The binder covered a largely β-strand surface of a RusA family crossover junction endodeoxyribonuclease from Enterococcaceae, where exposed hydrophobic side chains lay among charged and polar ones. The starting design, a 63-residue minibinder, rested its first helix on this surface. All structures and binding effects reported here were predicted, not measured.

Target sequence: MKQELRVSFDKLPPSVNNYLRPSVKERGGRHYVHMYETQEAKDFKKLFGEKLRREVKRQKWDIEHTKIDQWYCDVIFIQTRTNADSHNYYKILLDSMEGIVFDNDKNVQVRTPRVFIGSSENQGFQLKVSSTNNIGLFNNEMSYNSQLSLCKSCRYYRDGGCSVLKAIKESRLKEEFDLAEQKCKKYTEKKAK

Starting binder sequence: MEERERKLRELNQIDFEFQALMAYLRREAKGLSGEKRREMVELLDGAEADFAALMKFLRDAVR

Modelled complex:
């Protein structure tokens, strides 16, 4: 099932410099660096998180599907500065989306397709989360569906699944899976009785 | 089937970028005074309607 989530927001995220601040703490004669969130970052995550939860519900976004495949997170900013570095916003955007849009960002690629320059009163961004062509380590939906059809007749396919198939859909390589052939090497037909 | 899926993804990306442009222009329109603002909003509404029709046509053509 193809999924795409689109969210607009009317405020720029704080940059990385205004997201986390170092604090030096001392314990037992040793110095430790502790990172803490700024109030600006907390306020942004609260407001943006509220918007995200509403849009996830309205667009019927299923967070469980984000555990498989690779995902693009495209963000188009409307900002006042032409030379602002877009990647400085990425960490707080991803952290704000964690637990709402996806569980973690290791399979998410953040991109900024373009930037618009606007007035200081009208800053914000347009965000889109969408799947890539892959379904985990399957090259495409056809390869996945072909293997799934075989898996349903496999003796190891139980309770609607197989641990190997689940792992491959989650982009975890298993020795049972031939990446080049896009097939499971351990397929065994169910015995006729 | 793979070519159809790729073309549909390209159309979705074009739509996303168009909607971002429209959002930018609508925000810029707020800086205009009454009559000029109304005129710009009407032009933007028309552009969005025409774009939606074009996207429907293009998606239908990619079978």
């Amino acid at each position: 099932m193809k999924q795409e989530l689109r969210v607009s927001f009317d405020k720029l995220p704080p940059s990385v410099n205004n997201y986390l601040r170092p604090s030096v703490k001392e314990r037992g004669g040793r110095h430790y660096v502790h990172m803490y969130e700024t109030q600006e970052a907390k306020d942004f995550k609260k407001l943006f998180g509220e918007k995200l939860r509403r849009e996830v519900k309205r667009q019927k976004w299923d967070i469980e599907h984000t555990k498989i495949d690779q995902w693009y997170c495209d963000v188009i900013f409307i900002q006042t500065r032409t030379n602002a570095d877009s990647h400085n916003y990425y960490k707080i955007l991803l952290d704000s989306m964690e637990g709402i849009v996806f569980d973690n960002d290791k399979n998410v690629q953040v991109r900024t397709p373009r930037v618009f320059i606007g007035s200081s009163e009208n800053q914000g961004f347009q965000l889109k989360v969408s799947s890539t062509n892959n379904i985990g380590l399957f090259n495409n939906e056809m390869s996945y569906n072909s293997q799934l059809s075989l898996c349903k007749s496999c003796r190891y396919y139980r309770d609607g699944g197989c641990s190997v198939l689940k792992a491959i859909k989650e982009s975890r390589l298993k020795e049972e899976f031939d990446l080049a052939e896009q097939k499971c090497k351990k397929y065994t037909e169910k015995k006729a009785k | 089937m793979e070519e159809r899926e790729r073309k549909l993804r390209e159309l979705n990306q074009i739509d996303f970028e168009f909607q971002a442009l429209m959002a930018y222009l609508r925000r810029e329109a707020k800086g205009l005074s009454g009559e000029k603002r109304r005129e710009m909003v009407e032009l933007l509404d028309g552009a969005e309607a025409d774009f939606a029709a074009l996207m429907k046509f293009l998606r239908d053509a990619v079978r």

Each design was made from the current lead, initially the starting binder, and compared with it. Mutations always refer to binder positions.

## Design 1: N12S

With N12S, the binder was predicted to bind the target about equally well. Serine kept the backbone hydrogen bond of Asn12 to target Arg6 and added hydrogen bonds to Glu4 and Arg6. Binder Arg9, however, came close to the like-charged target Lys2, which may have offset the gain. The mutation was not kept.

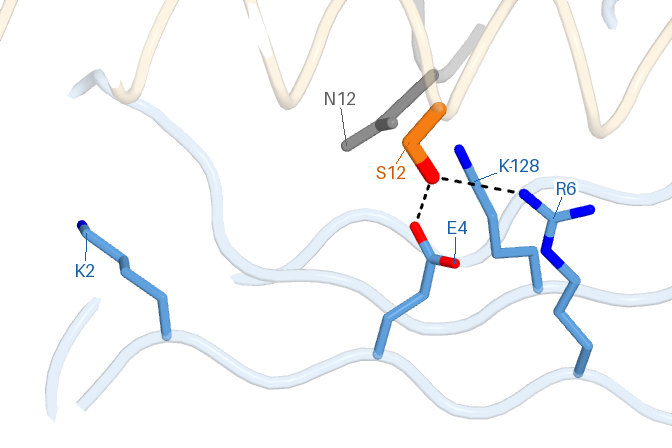
N12S near target Lys2, Glu4 and Arg6, with the old side chain gray, the new one orange and target residues blue. The close-ups each come from a single predicted structure, whose polar contacts are dashed; some don't hold up in repeat predictions, and the text doesn't count them.

## Design 2: R9E+Q13M+F16M+E17L

Put simply, R9E+Q13M+F16M+E17L made the modelled binder stick far less tightly. In the lead, Arg9 and Gln13 hydrogen-bonded to target Asn133 and Lys128, Glu17 lay against Ile76, and Phe16 nestled among Arg6, Asp74, Ile76, Gln126, Leu127 and Lys128. The variant had no reliable pose. Losing the broad aromatic ring was a plausible cause, but was not tested alone.

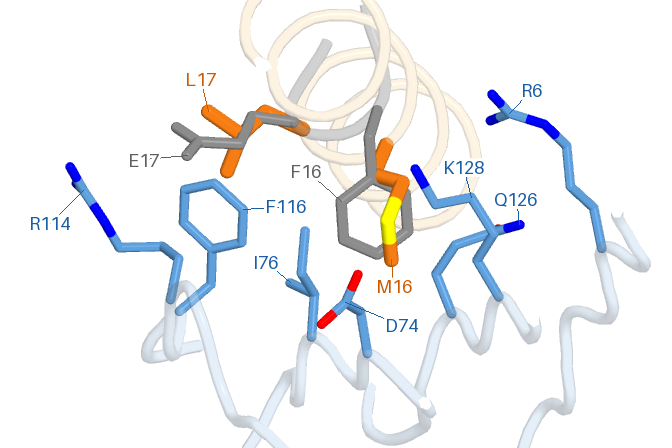
F16M+E17L among target Arg6, Asp74, Ile76, Gln126 and Lys128.

## Design 3: Y24R

Bearing Y24R, the binder was predicted to bind much less strongly. Tyr24 had covered target Ile78, Phe116 and Ile117 and hydrogen-bonded to the Ile117 backbone. The arginine variant could not be placed with confidence, suggesting that a flexible, charged side chain was a poor substitute for a ring on this hydrophobic patch.

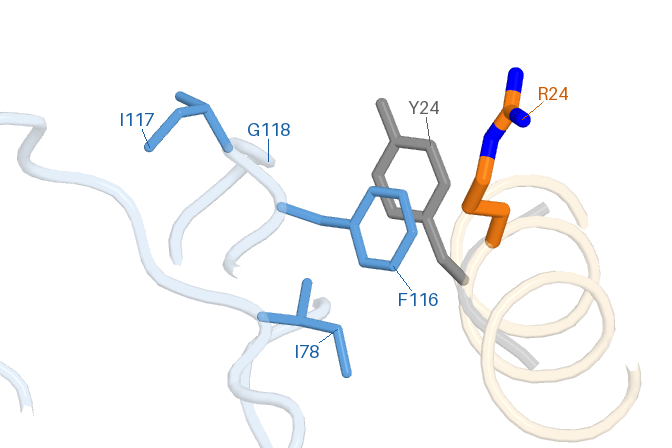
Y24R beside target Ile78, Phe116 and Ile117.

## Design 4: Q13E+A20I+R27V+E28Y

By the model's reckoning, Q13E+A20I+R27V+E28Y was a far weaker binder than the current lead, and its position was uncertain. Ala20 had sat against target Ile76 and Gln126, while Glu28 only grazed a nearby loop. Arg27 had hydrogen-bonded to the backbones of target Phe9 and Gln123, which a valine side chain cannot do. That loss, crowding at position 20 or the altered partner for target Lys128 at position 13 could each have contributed.

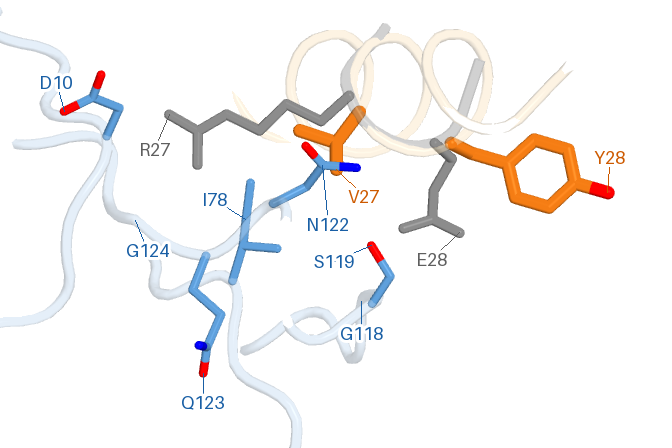
R27V+E28Y laid onto the earlier design's pose, near target Asp10, Ser119 and Asn122.

## Design 5: A20V+L21F+Y24V+R27H

Carrying A20V+L21F+Y24V+R27H, the binder was severely impaired in predicted binding, with no dependable pose. The mutations enlarged Ala20 and Leu21, the latter a neighbor of target Phe116, while removing the Tyr24 ring and the reach of Arg27. Their effects could not be separated.

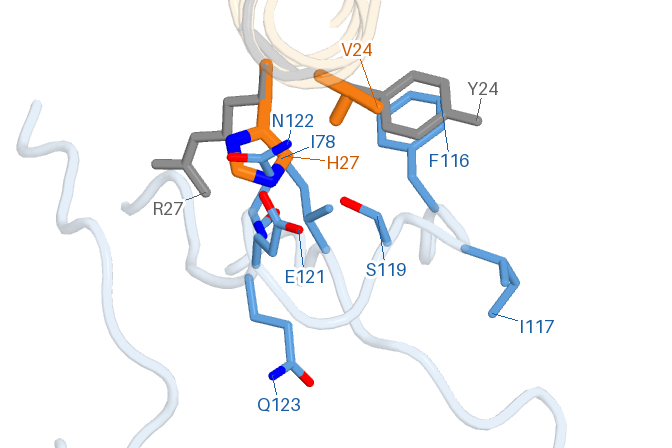
Y24V+R27H laid onto the earlier design's pose, near target Ile78, Phe116 and Asn122.

## Design 6: A20L

When A20L was made, the binder was predicted to bind far worse, and no convincing complex formed. The alanine methyl group had fitted against target Ile76 and Gln126. Leucine would suit Ile76 chemically, so the likely problem was size: the helix probably lay too close to admit it.

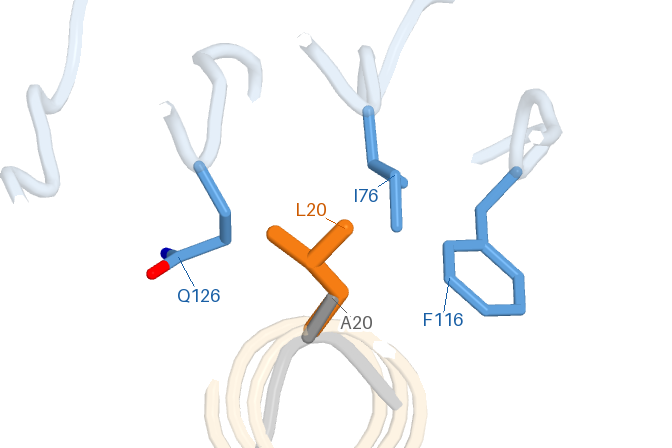
A20L laid onto the earlier design's pose, facing target Ile76, Phe116 and Gln126.

## Design 7: F16V+E17V

F16V+E17V greatly loosened the binder's predicted grip and left its placement unresolved. Both original residues had contacted target Ile76. Valine is too short to span the surface beneath Phe16, and its β-branched side chain is less favorable in a helix. Either mutation, or both, may have been responsible.

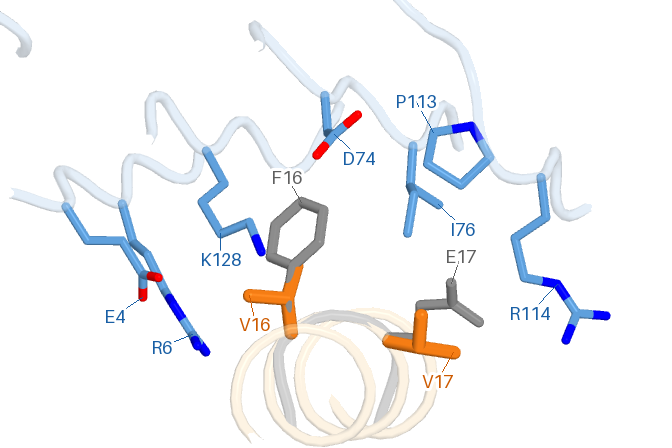
F16V+E17V laid onto the earlier design's pose, near target Arg6, Ile76 and Lys128.

## Design 8: E2N+D15Q+Y24I+R27H

Bearing E2N+D15Q+Y24I+R27H, the binder bound much less strongly in the model, without a trustworthy pose. Glu2 had scarcely reached target Asn140, but Asp15 had formed a salt bridge with target Arg6 that neutral glutamine cannot reproduce. Tyr24 and Arg27 were also replaced, so no single cause could be assigned.

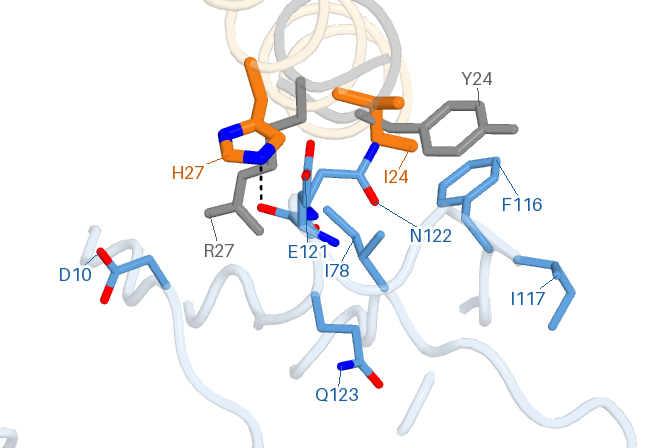
Y24I+R27H near target Asp10, Ile78, Phe116 and Asn122.

## Design 9: Y24S

The model judged Y24S a far weaker binder than the current lead and could not dock it reliably. Serine retains a hydroxyl, but is probably too short to reach the target Ile117 backbone or cover Ile78 and Phe116. Together with Y24R, this suggested that the large ring mattered and that hydrogen-bonding ability alone was insufficient.

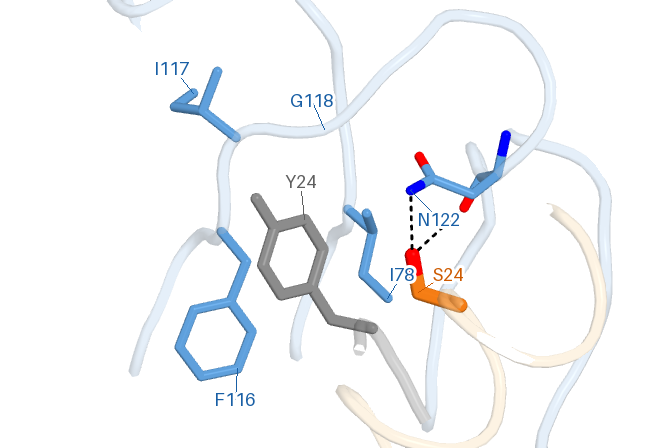
Y24S beside target Ile78, Phe116 and Ile117.

## Design 10: D15E+F16H+L21M+Y24I

Carrying D15E+F16H+L21M+Y24I, the binder was heavily impaired in computed binding, and its pose was uncertain. The changes at positions 15 and 21 preserved charge and hydrophobicity, respectively. The likelier causes were the smaller, more polar ring at 16 and the loss of tyrosine at 24, although neither mutation was isolated.

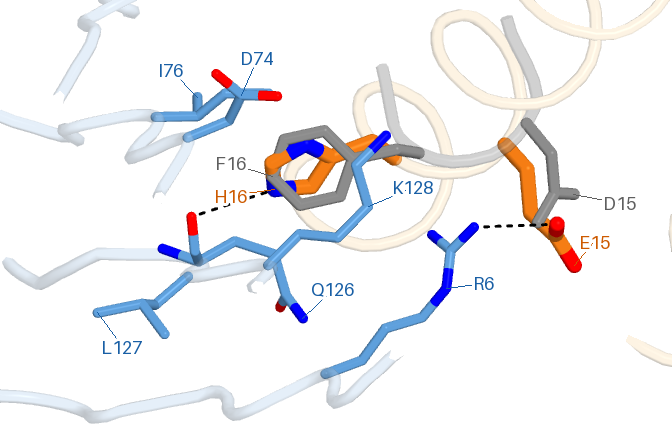
D15E+F16H near target Arg6, Asp74, Ile76 and Gln126.

## Design 11: R27K

With R27K, the binder was predicted to bind better. Arg27 had lain against target Asp10, Ile78 and Asn122 and hydrogen-bonded to the Phe9 and Gln123 backbones. Lysine gave up those bonds and the Ile78 contact, but formed a salt bridge with Asp10. It also kept the packing and main-chain hydrogen bond with Asn122 and added a bond to that residue's backbone. The direct charge pairing probably explained the gain, and this design became the current lead.

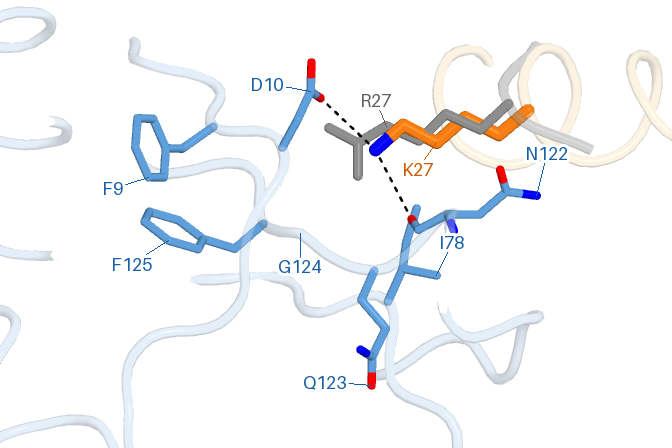
R27K among target Phe9, Asp10, Asn122 and Gln123.

## Design 12: D60G+R63Q

D60G+R63Q made the binder stick more tightly, according to the prediction. Position 60 lay in the second helix and position 63 at the chain's end, and neither engaged the target consistently before or after. The contacts therefore did not explain the improvement. Both mutations were carried forward.

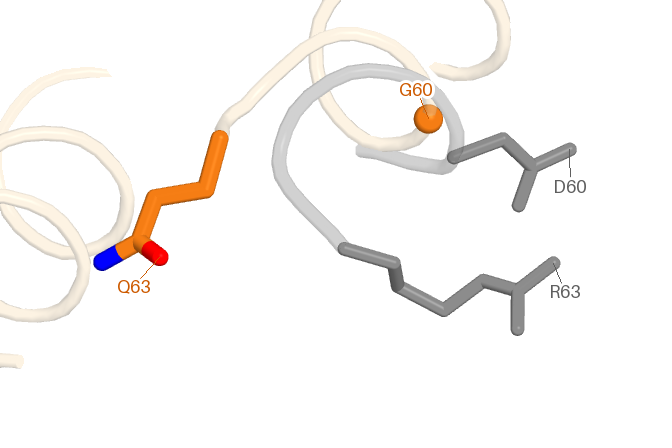
D60G+R63Q, with no target residue close enough to be drawn.

## Design 13: Q19I

Bearing Q19I, the binder was expected to bind far less strongly. Gln19 had only brushed target Arg6, yet the variant found no credible pose. A hydrophobic, β-branched residue may have been unsuitable at this polar edge, but so slight a contact did not account for the size of the loss.

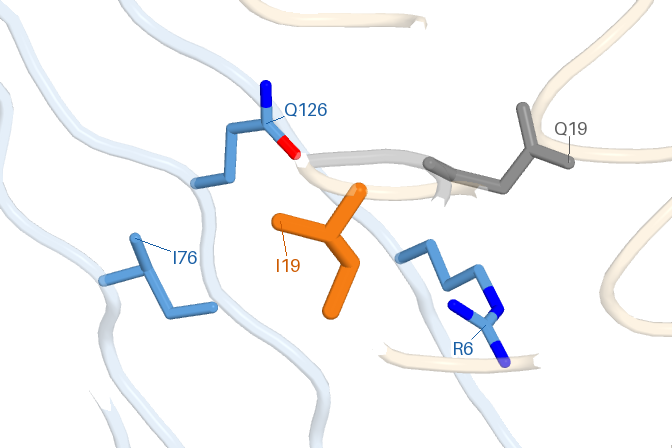
Q19I near target Arg6, Ile76 and Gln126.

## Design 14: R9K

By the model's reckoning, R9K was about as good a binder as the current lead. In that lead, Arg9 only skimmed target Ser131 and Asn133. Lysine preserved the positive charge and sat near the like-charged target Lys2 at no evident cost, consistent with a peripheral position. Arg9 was retained.

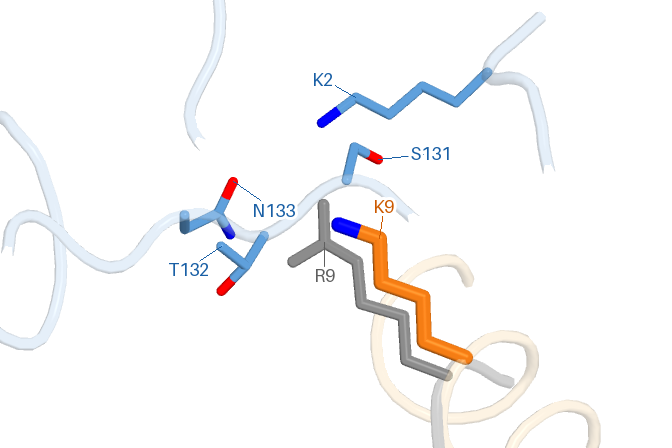
R9K near target Lys2, Ser131 and Asn133.

## Design 15: E17D

Carrying E17D, the binder was greatly impaired in predicted binding. Glu17 had rested on target Ile76, whereas aspartate, one methylene shorter, hardly reached Ile76 or Pro113. A new hydrogen bond from binder Glu2 to target Asn140 did not compensate. With charge unchanged, the loss probably reflected poorer packing, and perhaps the lower helix propensity of aspartate.

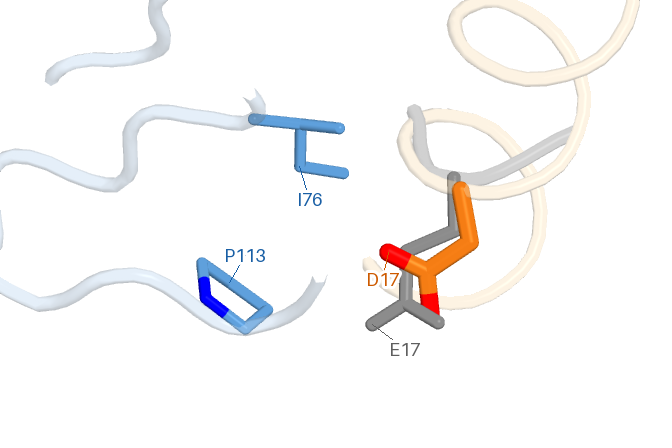
E17D beside target Ile76 and Pro113.

## Design 16: E5S+Q13M

When E5S+Q13M was introduced, the modelled binder bound far worse. Glu5 had made no lasting contact, and Ser5 only grazed target Asn133. Met13 lay against target Lys128 but lost the hydrogen bond made by Gln13, while binder Lys27 gained contact with target Ile78. The lost bond was the likeliest cause, though an effect of E5S could not be excluded.

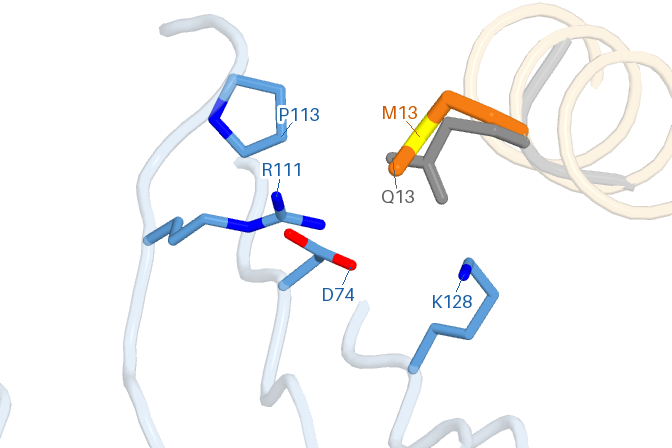
Q13M near target Asp74, Arg111, Pro113 and Lys128.

## Design 17: M1N+L21A+A23V+A61L

Put simply, M1N+L21A+A23V+A61L tightened predicted binding. Val23 settled against target Gln126, which Ala23 had hardly reached, while Ala21 gave up most of the contact between Leu21 and target Phe116. Positions 1 and 61 had no persistent contacts in either design. The added packing may have helped, but no mutation could be credited individually. All four entered the current lead.

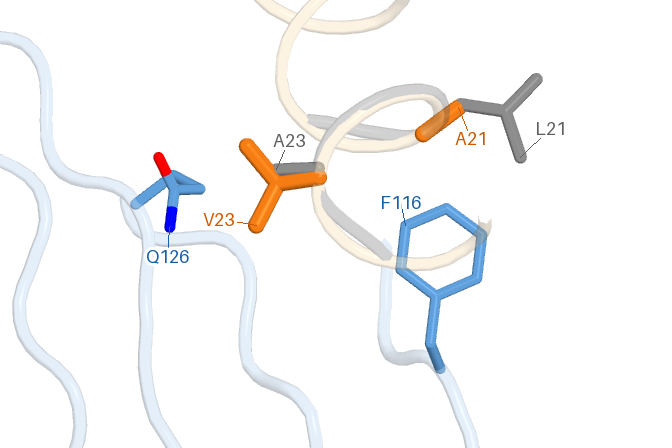
L21A+A23V beside target Phe116 and Gln126.

## Design 18: Q19I

Bearing Q19I, now in the updated lead, the binder was again predicted to bind much less strongly. In place of the faint contact between Gln19 and target Arg6, Ile19 lay on Ile76 and Phe116 and made a backbone hydrogen bond to Gln126. These contacts belonged to a different pose, suggesting that isoleucine displaced the original interface instead of adding to it. Gln19 was retained.

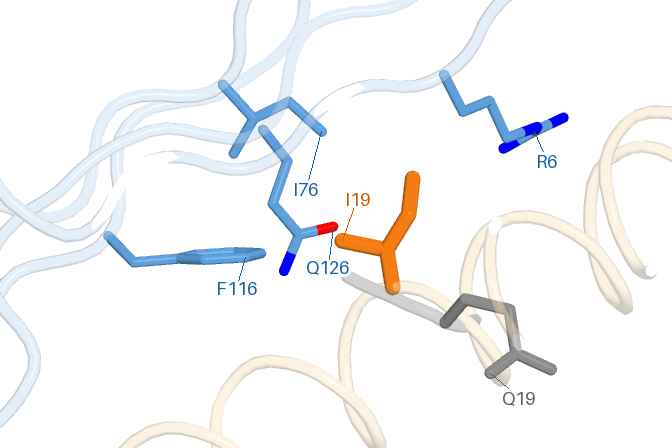
Q19I with target Arg6, Ile76, Phe116 and Gln126.

## Overall result

Design 17 was the best overall, carrying M1N+L21A+A23V+R27K+D60G+A61L+R63Q relative to the start. It was predicted to bind far better than the starting binder, with a confidently modelled interface.

Final binder sequence: NEERERKLRELNQIDFEFQAAMVYLRKEAKGLSGEKRREMVELLDGAEADFAALMKFLRGLVQ

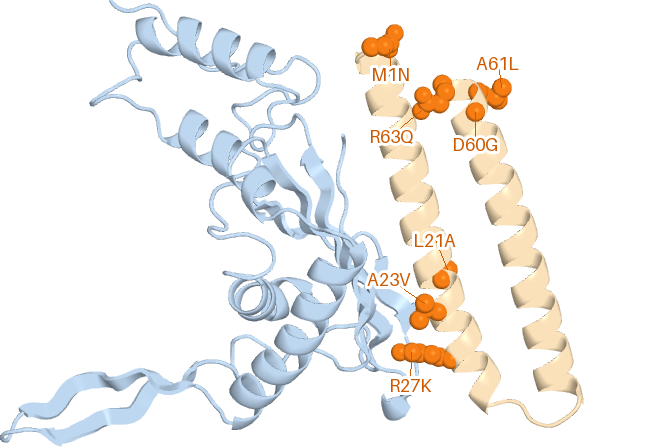
The whole final complex, with the target pale blue, the binder pale orange and side chains that differ from the start as orange spheres.

The predictions favored a helix with two aromatic anchors flanking a small residue: Phe16 over target Ile76 and its neighbors, Ala20 close against Ile76 and Gln126, and Tyr24 over Ile78 and Phe116 with a hydrogen bond to the Ile117 backbone. Single mutations supported Ala20 and Tyr24, whereas Phe16 was changed only in combinations. Position 17 favored the reach of glutamate toward Ile76. Valine at 23, against Gln126, and alanine at 21 were compatible with improved predicted binding.

Around this core, the favored design paired Lys27 with target Asp10, a choice supported by a single mutation. It also paired Asp15 with target Arg6 and Gln13 with target Lys128, on less direct evidence. Positions 9 and 12 tolerated conservative changes. The predictions argued against bulk at 20, replacing the ring at 24, shortening the side chain at 17 and placing isoleucine at 19.